The target is an endonuclease from the Bacteroidota/Chlorobiota group: MHSHNYFVYITTNAERQVIYVGMTNDLNIRLTQHYQNRGNPHSFPGKHHCYYLIYWERYQYVLDAIDREKEIKKWRREKKIALIESLNPQWIFLNDEI

The starting antibody Fv, with heavy (HC) and light (LC) chains each numbered sequentially: VH: EVQLVQSGAEVKKPGSSVKVSCKASGYLSSEDFIHWVRQAPGQSLEWIGYILPSNGTTDYNQKFKNRATLTVDNPTNTAYMELSSLRSEDTAFYYCVNLDDGSDYWGQGTLVTVSS VL: DIQLTQSPSTLSASVGDRVTITCRASESISYEGENYLTWFQQKPGKAPKLLMYAASNLGSGVPSRFSGSGSGTEFTLTISSLQPDDFATYYCQQDLKGPESFGQGTKVEVK

Predicted structure:
């Protein structure tokens, strides 16, 4: 009965051209790690500069978050964009709001 | 620092409904869940479900199959558990609960008695 | 659904005894090194009280004679030297997966 915090999230680059789907238990730590890893060719967020948060969902149970992340990753780009725009149609960067 | 105060004991007839309140004093963060559990006299605990007060997100034990409804009233900082189509097997102490790492906050419990 | 089975159901012990209670899950309640098991203590007429969380972490204000261990499907709560305040019923609880569930309880009573 503890509060567990699992987040499925989507980040983009400054130009809003590339998107990255991830899962974490701490959005602030994970986004900081993505930025600190900038330019790393062995990390998708590092290589493509995807540090700007544009969408997230909170889950209580880790297995539900894992299932959701896997589901979203399988979607074509247009479906991912539709999800983002359902709550954030202007693609405002949410990093300072979490 | 959170204190949970529940509504008083209730005696109900089979087929009726009950709504138990749980008023929080102190701070509930947007990330805190309110869980509801019950305990029949002399029995183990049974999980009913939770509600996240910040956005009303709920999850239920399927055993209560559309009979349980969890809500919050944010202006009064009060959570509610409603159980419909009451049966004698629903006679129990009902608790609201919030856990925060190593700290726990329980309501005092509400006895609901369902008798024919 | 994940079922939790405690053993023994009832335990008679004396002050000073070492007490061990087990909780077995029907499937693993561990994920990436985290154990989704909580221990509660309950005395008659009172709400439960948190003892242990994440299998091995003490609750706030809980005496160090309580310890927890285990992973996967098997977990133990140990009281190193039973005190008069420890005669109570103990419950394990899992929150890896909904519906969340409790063991049937272990009553620790005076011998």
């Amino acid at each position: 009965m503890h509060s567990h915090n699992y987040f499925v999230y989507i980040t983009t680059n400054a130009e809003r051209q590339v998107i990255y789907v991830g899962m974490t238990n701490d959005l602030n730590i994970r986004l900081t790690q993505h930025y600190q890893n900038r330019g790393n060719p062995h990390s998708f967020p590092g290589k493509h500069h995807c540090y700007y948060l544009i969408y997230w969902e909170r889950y209580q149970y880790v297995l539900d978050a894992i299932d959701r992340e896997k589901e979203i990753k399988k979607w074509r780009r247009e479906k991912k964009i539709a999800l983002i725009e359902s709550l954030n149609p202007q693609w405002i960067f949410l990093n300072d709001e979490i | 620092e959170v204190q949970l105060v529940q509504s008083g004991a209730e005696v109900k007839k089979p087929g009726s409904s009950v709504k138990v309140s749980c008023k929080a004093s102190g701070y509930l963060s947007s990330e805190d869940f309110i869980h509801w559990v019950r305990q029949a006299p002399g029995q183990s605990l049974e999980w009913i479900g939770y509600i996240l007060p910040s956005n009303g997100t709920t999850d239920y034990n399927q055993k209560f199959k559309n009979r349980a409804t969890l809500t919050v009233d944010n202006p009064t900082n009060t959570a509610y558990m409603e159980l419909s189509s009451l049966r004698s097997e629903d006679t129990a102490f009902y608790y609201c609960v919030n856990l925060d790492d190593g700290s726990d906050y329980w309501g005092q419990g509400t006895l609901v008695t369902v008798s024919s | 659904d994940i079922q939790l089975t405690q053993s023994p159901s009832t335990l008679s012990a004396s002050v000073g005894d070492r007490v061990t209670i087990t909780c077995r899950a029907s499937e693993s309640i561990s994920y990436e090194g985290e154990n989704y098991l909580t221990w509660f203590q309950q005395k008659p007429g009172k709400a439960p009280k948190l003892l242990m969380y994440a299998a091995s972490n003490l609750g706030s204000g809980v005496p160090s004679r309580f310890s927890g261990s285990g992973s996967g499907t098997e977990f133990t709560l140990t009281i190193s030297s039973l005190q008069p305040d420890d005669f109570a019923t103990y419950y394990c609880q899992q929150d890896l997966k909904g519906p969340e569930s409790f063991g049937q309880g272990t009553k620790v009573e005076v011998k």

All structures here are modeled, so every effect on binding is a prediction rather than a measurement.

## Step 1: HC Y50L

HC Y50, in CDR-H2, rests against target Q60 and Y61. Scoring Y50L suggests much poorer binding, so the starting design remains the reference, meaning the best so far. The complex cannot be modeled reliably, but leucine plausibly lacks the broad ring surface this target loop needs.

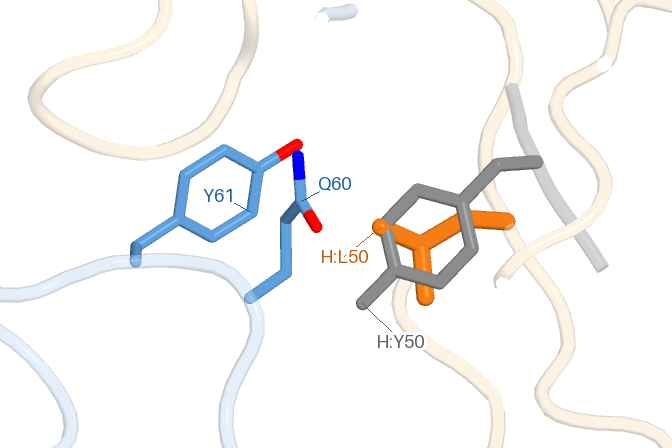
HC Y50L with target Q60 and Y61, showing the old side chain in gray, the new in orange and target residues in blue. The close-ups each come from a single predicted structure, whose polar contacts are dashed; the discussion ignores those that don't recur across predictions.

## Step 2: HC D100Y, HC D101G, LC Y31F

In CDR-H3, HC D100 grazes target H2, and the HC D101 backbone hydrogen bonds to it. LC Y31, in CDR-L1, lies against target V62 and I66. With these substitutions, the binder should bind about equally well, and the reference stays.

Glycine preserves the backbone bond, which needs no side chain. LC F31 adds target L63 on the same hydrophobic helix, without a net benefit for the set.

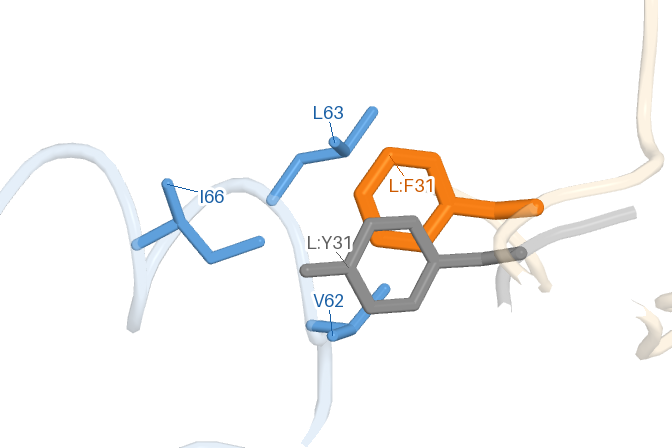
LC Y31F with target V62, L63 and I66.

## Step 3: HC L99I

HC L99, which contacts target M1 and H2 from CDR-H3, becomes isoleucine. The predicted outcome is essentially no change, and leucine stays. Isoleucine keeps both contacts, as expected of a similar hydrophobe, and adds backbone hydrogen bonding to target S3, while HC E31 loses its packing against target R58.

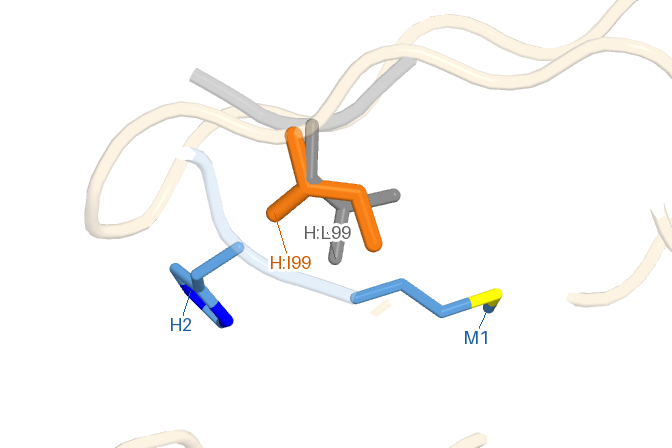
HC L99I with target M1 and H2.

## Step 4: HC D100S, LC Y31W, LC Y36V

LC Y36, in CDR-L1, leans on target H4 and hydrogen bonds to target Y6. LC Y31 covers the target helix, and HC D100 skims target H2. Scoring the three substitutions suggests much poorer binding, and none is kept.

LC W31 reaches further, to target Y6 and M23 through N25, but LC V36 hardly reaches target H4 or Y6, and HC S100 has no lasting contact. Losing the LC Y36 ring is a likely cause, though this step does not isolate it.

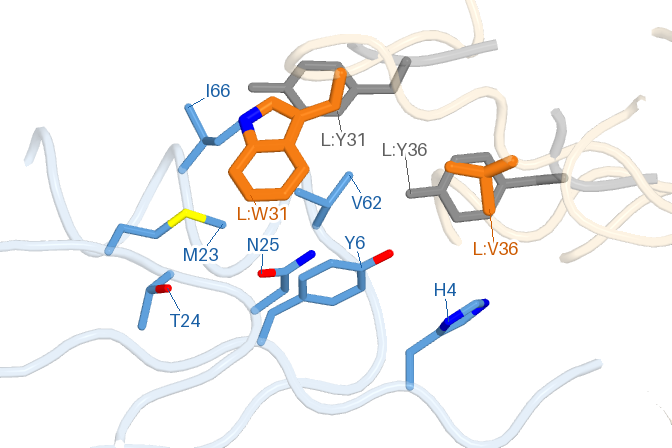
LC Y31W and Y36V with target H4, Y6, M23, T24, N25, V62 and I66.

## Step 5: LC T38I

LC T38, in CDR-L1, only brushes target H2. If T38I is made, the binder is expected to bind far worse, so threonine stays. Isoleucine makes no stable target contact, and HC H35 and LC D95 lose their hydrogen bonds to the target M1 backbone. The extra bulk may distort the pocket around M1.

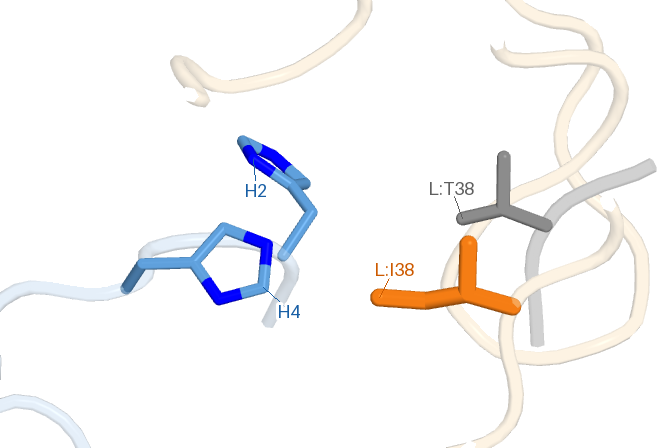
LC T38I with target H2 and H4.

## Step 6: HC L99P

HC L99, beside target M1 and H2, becomes proline. The computed outcome is a steep decline, and it is dropped. No dependable arrangement of the complex emerges, so contacts cannot explain this. Proline may force an unsuitable shape on CDR-H3.

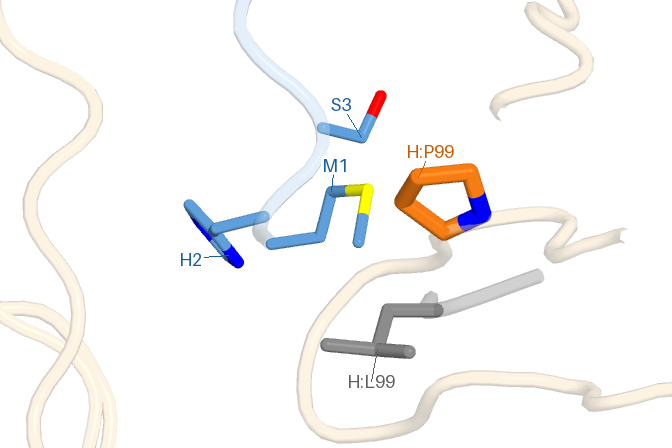
HC L99P with target M1, H2 and S3.

## Step 7: HC D32W, HC H35M, LC Y31I

In CDR-H1, HC D32 has no persistent target contact, whereas HC H35 touches target M1 and hydrogen bonds to its backbone. LC Y31 meets target V62 and I66. Scoring this combination suggests poorer binding, so the reference holds.

The binder shifts on the target. HC W32 and M35 make no steady contact, and LC I31 retains only target I66. Methionine cannot replace the histidine's hydrogen bond, which may contribute, but the effects are entangled.

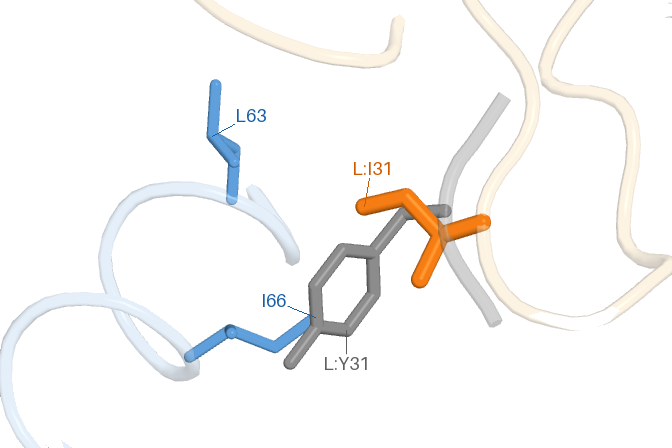
LC Y31I with target L63 and I66, the old binder overlaid on the new pose.

## Step 8: HC D32Y, HC D101G, LC Y31F

HC D32 has no regular target partner, HC D101 bonds to target H2 through its backbone, and LC Y31 sits on target V62 and I66. With these substitutions, the binder is predicted to bind better, and it becomes the reference.

HC G101 keeps the backbone bond, LC F31 adds target L63, and target R58 trades HC E31 for HC F33. Much of this also occurs in step 2, which has HC D100Y instead of D32Y. That points to gaining HC Y32 or retaining HC D100, but Y32 does not steadily touch the target, so the contacts leave the gain unexplained.

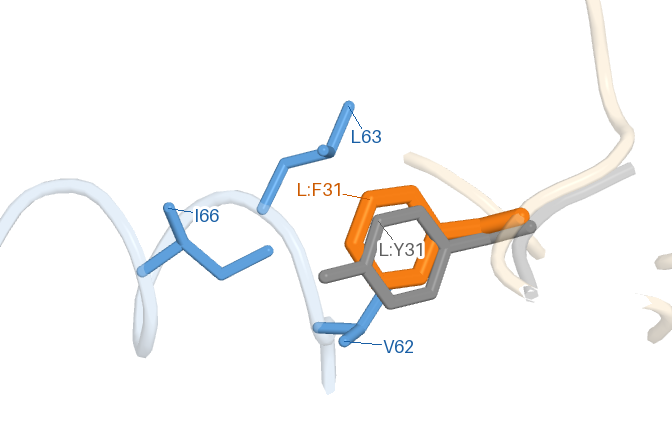
LC Y31F with target V62, L63 and I66.

## Step 9: LC E100D

LC E100, in CDR-L3, contacts target M1 and Y61 and hydrogen bonds to both. On shortening it to aspartate, the predicted outcome is little change, so glutamate stays. Both bonds survive, although packing against target Y61 is lost. The carboxylate seems to matter more than its reach.

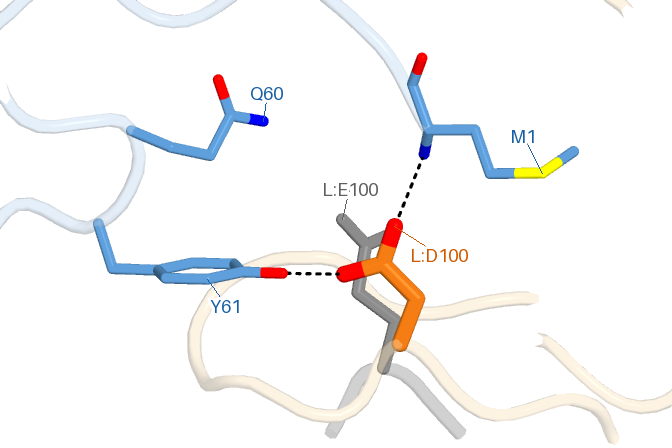
LC E100D with target M1, Q60 and Y61.

## Step 10: LC Y36S

LC Y36 lies against target H4 and bonds to target Y6. Scoring Y36S alone suggests much poorer binding, and it is discarded. Serine loses both interactions while the other contacts hold. A hydroxyl is apparently of little use here without the ring that positions it and supplies packing.

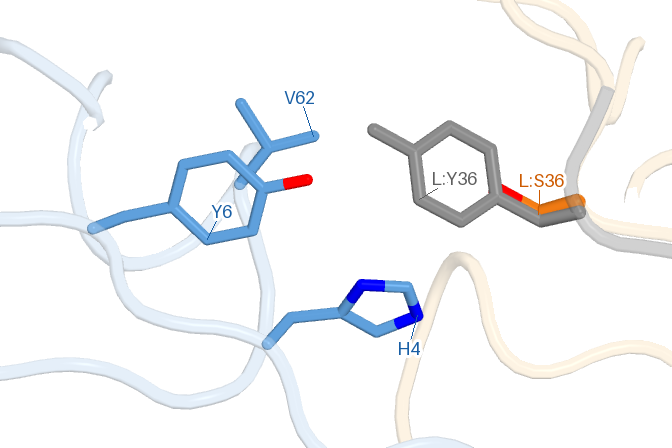
LC Y36S with target H4, Y6 and V62.

## Step 11: HC G101L, LC Y36P, LC L96I

The HC G101 backbone bonds to target H2, LC Y36 engages target H4 and Y6, and LC L96, in CDR-L3, touches target L63. If all three substitutions are made, binding is expected to be far worse, so none carries forward.

HC L101 keeps the backbone bond and LC I96 adds target V62, but LC P36 only grazes target H4. Given step 10, the missing tyrosine is the likeliest cause, even though LC E34 now bonds to target Y6.

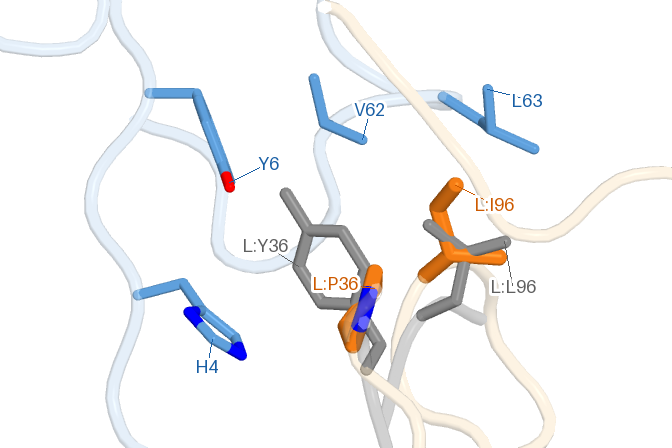
LC L96I and Y36P with target H4, Y6, V62 and L63.

## Step 12: HC L99N

HC L99, against target M1 and H2, becomes the similarly sized but polar asparagine. The predicted outcome is a large decline, and the reference stands. Contact with target H2 remains, but that with M1 goes, as does the HC H35 bond to M1. Since isoleucine is tolerated and proline is not, the position appears to need a hydrophobic side chain on an ordinary backbone.

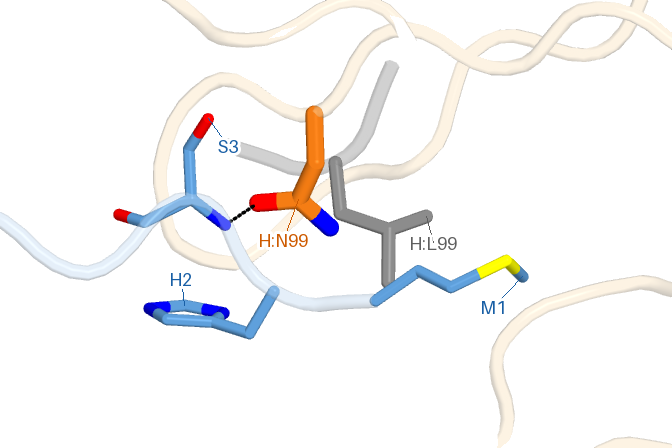
HC L99N with target M1, H2 and S3, the old binder overlaid on the new pose.

## Step 13: HC F33R

HC F33, in CDR-H1, sits against target S3, R58 and Q60. Scoring F33R suggests better binding, and this becomes the reference.

HC R33 hydrogen bonds to target N5, Q60 and the H4 backbone, and its own backbone bonds to target S3. Nearby, HC E31 gains a salt bridge with target R58. This polar patch probably suits a long hydrogen bond donor better than a ring that offers mainly packing.

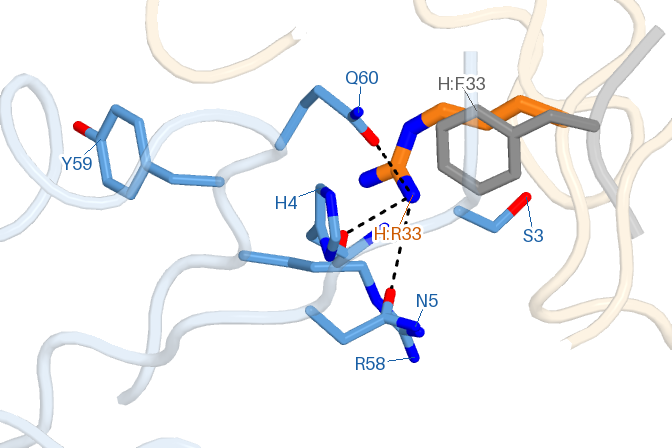
HC F33R with target S3, H4, N5, R58, Y59 and Q60.

## Step 14: HC V97R

HC V97, at the base of CDR-H3, touches target M1. With V97R, the binder is predicted to bind far worse, so valine stays. Arginine finds no stable target partner, the binder shifts, and both the HC H35 bond to target M1 and the new salt bridge disappear. A large charged residue probably cannot fit this mostly hydrophobic pocket.

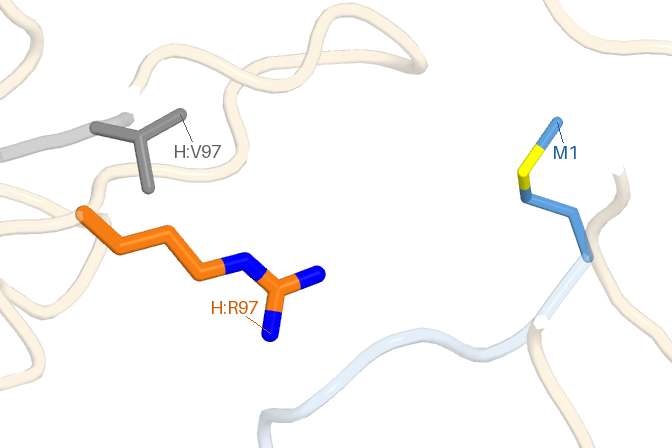
HC V97R with target M1.

## Step 15: HC L99I, HC S103Y, LC G98A

HC L99 contacts target M1 and H2, HC S103 in CDR-H3 has no consistent contact, and LC G98 in CDR-L3 skims target Y61. With all three substituted, the computed outcome is about the same, and the reference is retained.

HC I99 again adds backbone bonding to target S3, LC A98 settles against target Y61, and HC Y103 remains unengaged. Added contacts do not necessarily improve predicted binding.

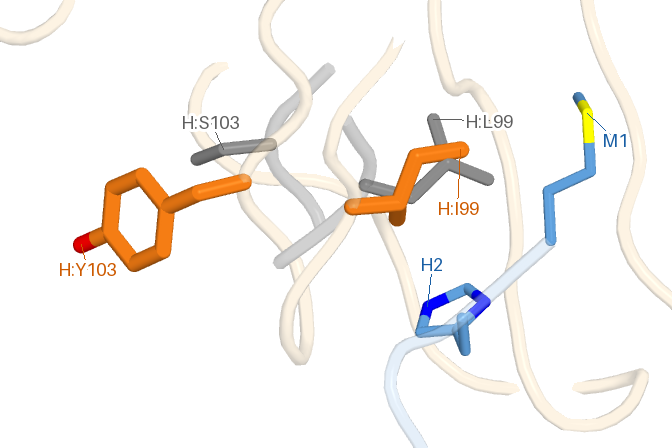
HC L99I and S103Y with target M1 and H2.

## What the predictions favor

The best design comes from step 13. It carries HC D32Y, F33R and D101G plus LC Y31F, and is predicted to bind far better than the start, with a confidently modeled interface.

Its sequence: VH: EVQLVQSGAEVKKPGSSVKVSCKASGYLSSEYRIHWVRQAPGQSLEWIGYILPSNGTTDYNQKFKNRATLTVDNPTNTAYMELSSLRSEDTAFYYCVNLDGGSDYWGQGTLVTVSS VL: DIQLTQSPSTLSASVGDRVTITCRASESISFEGENYLTWFQQKPGKAPKLLMYAASNLGSGVPSRFSGSGSGTEFTLTISSLQPDDFATYYCQQDLKGPESFGQGTKVEVK

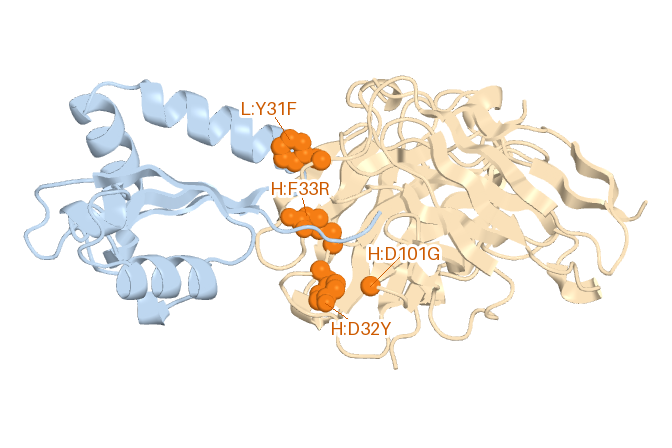
The final complex, with the target in pale blue, the binder in pale orange and side chains that differ from the start as orange spheres.

The predictions favor a binder that encloses the target's N-terminal M1. Hydrophobic HC V37, W47, V97, L99 and W106 and LC F40 and F102 surround it, while HC H35 and LC Q93, D95 and E100 hydrogen bond to its backbone. Isoleucine at HC 99 and aspartate at LC 100 are tolerated.

Outside that pocket, they favor tyrosine at LC 36 for target H4 and Y6, tyrosine at HC 50 for target Q60 and Y61, and arginine at HC 33 to link the polar target residues S3 to N5 with Q60. LC F31 and L96 give the target helix a hydrophobic cover, though neither is tested alone.

They argue against replacing either of those tyrosines with smaller residues, and against arginine at HC 97, asparagine or proline at HC 99, and isoleucine at LC 38, where even a marginal contact position appears able to disturb the M1 pocket.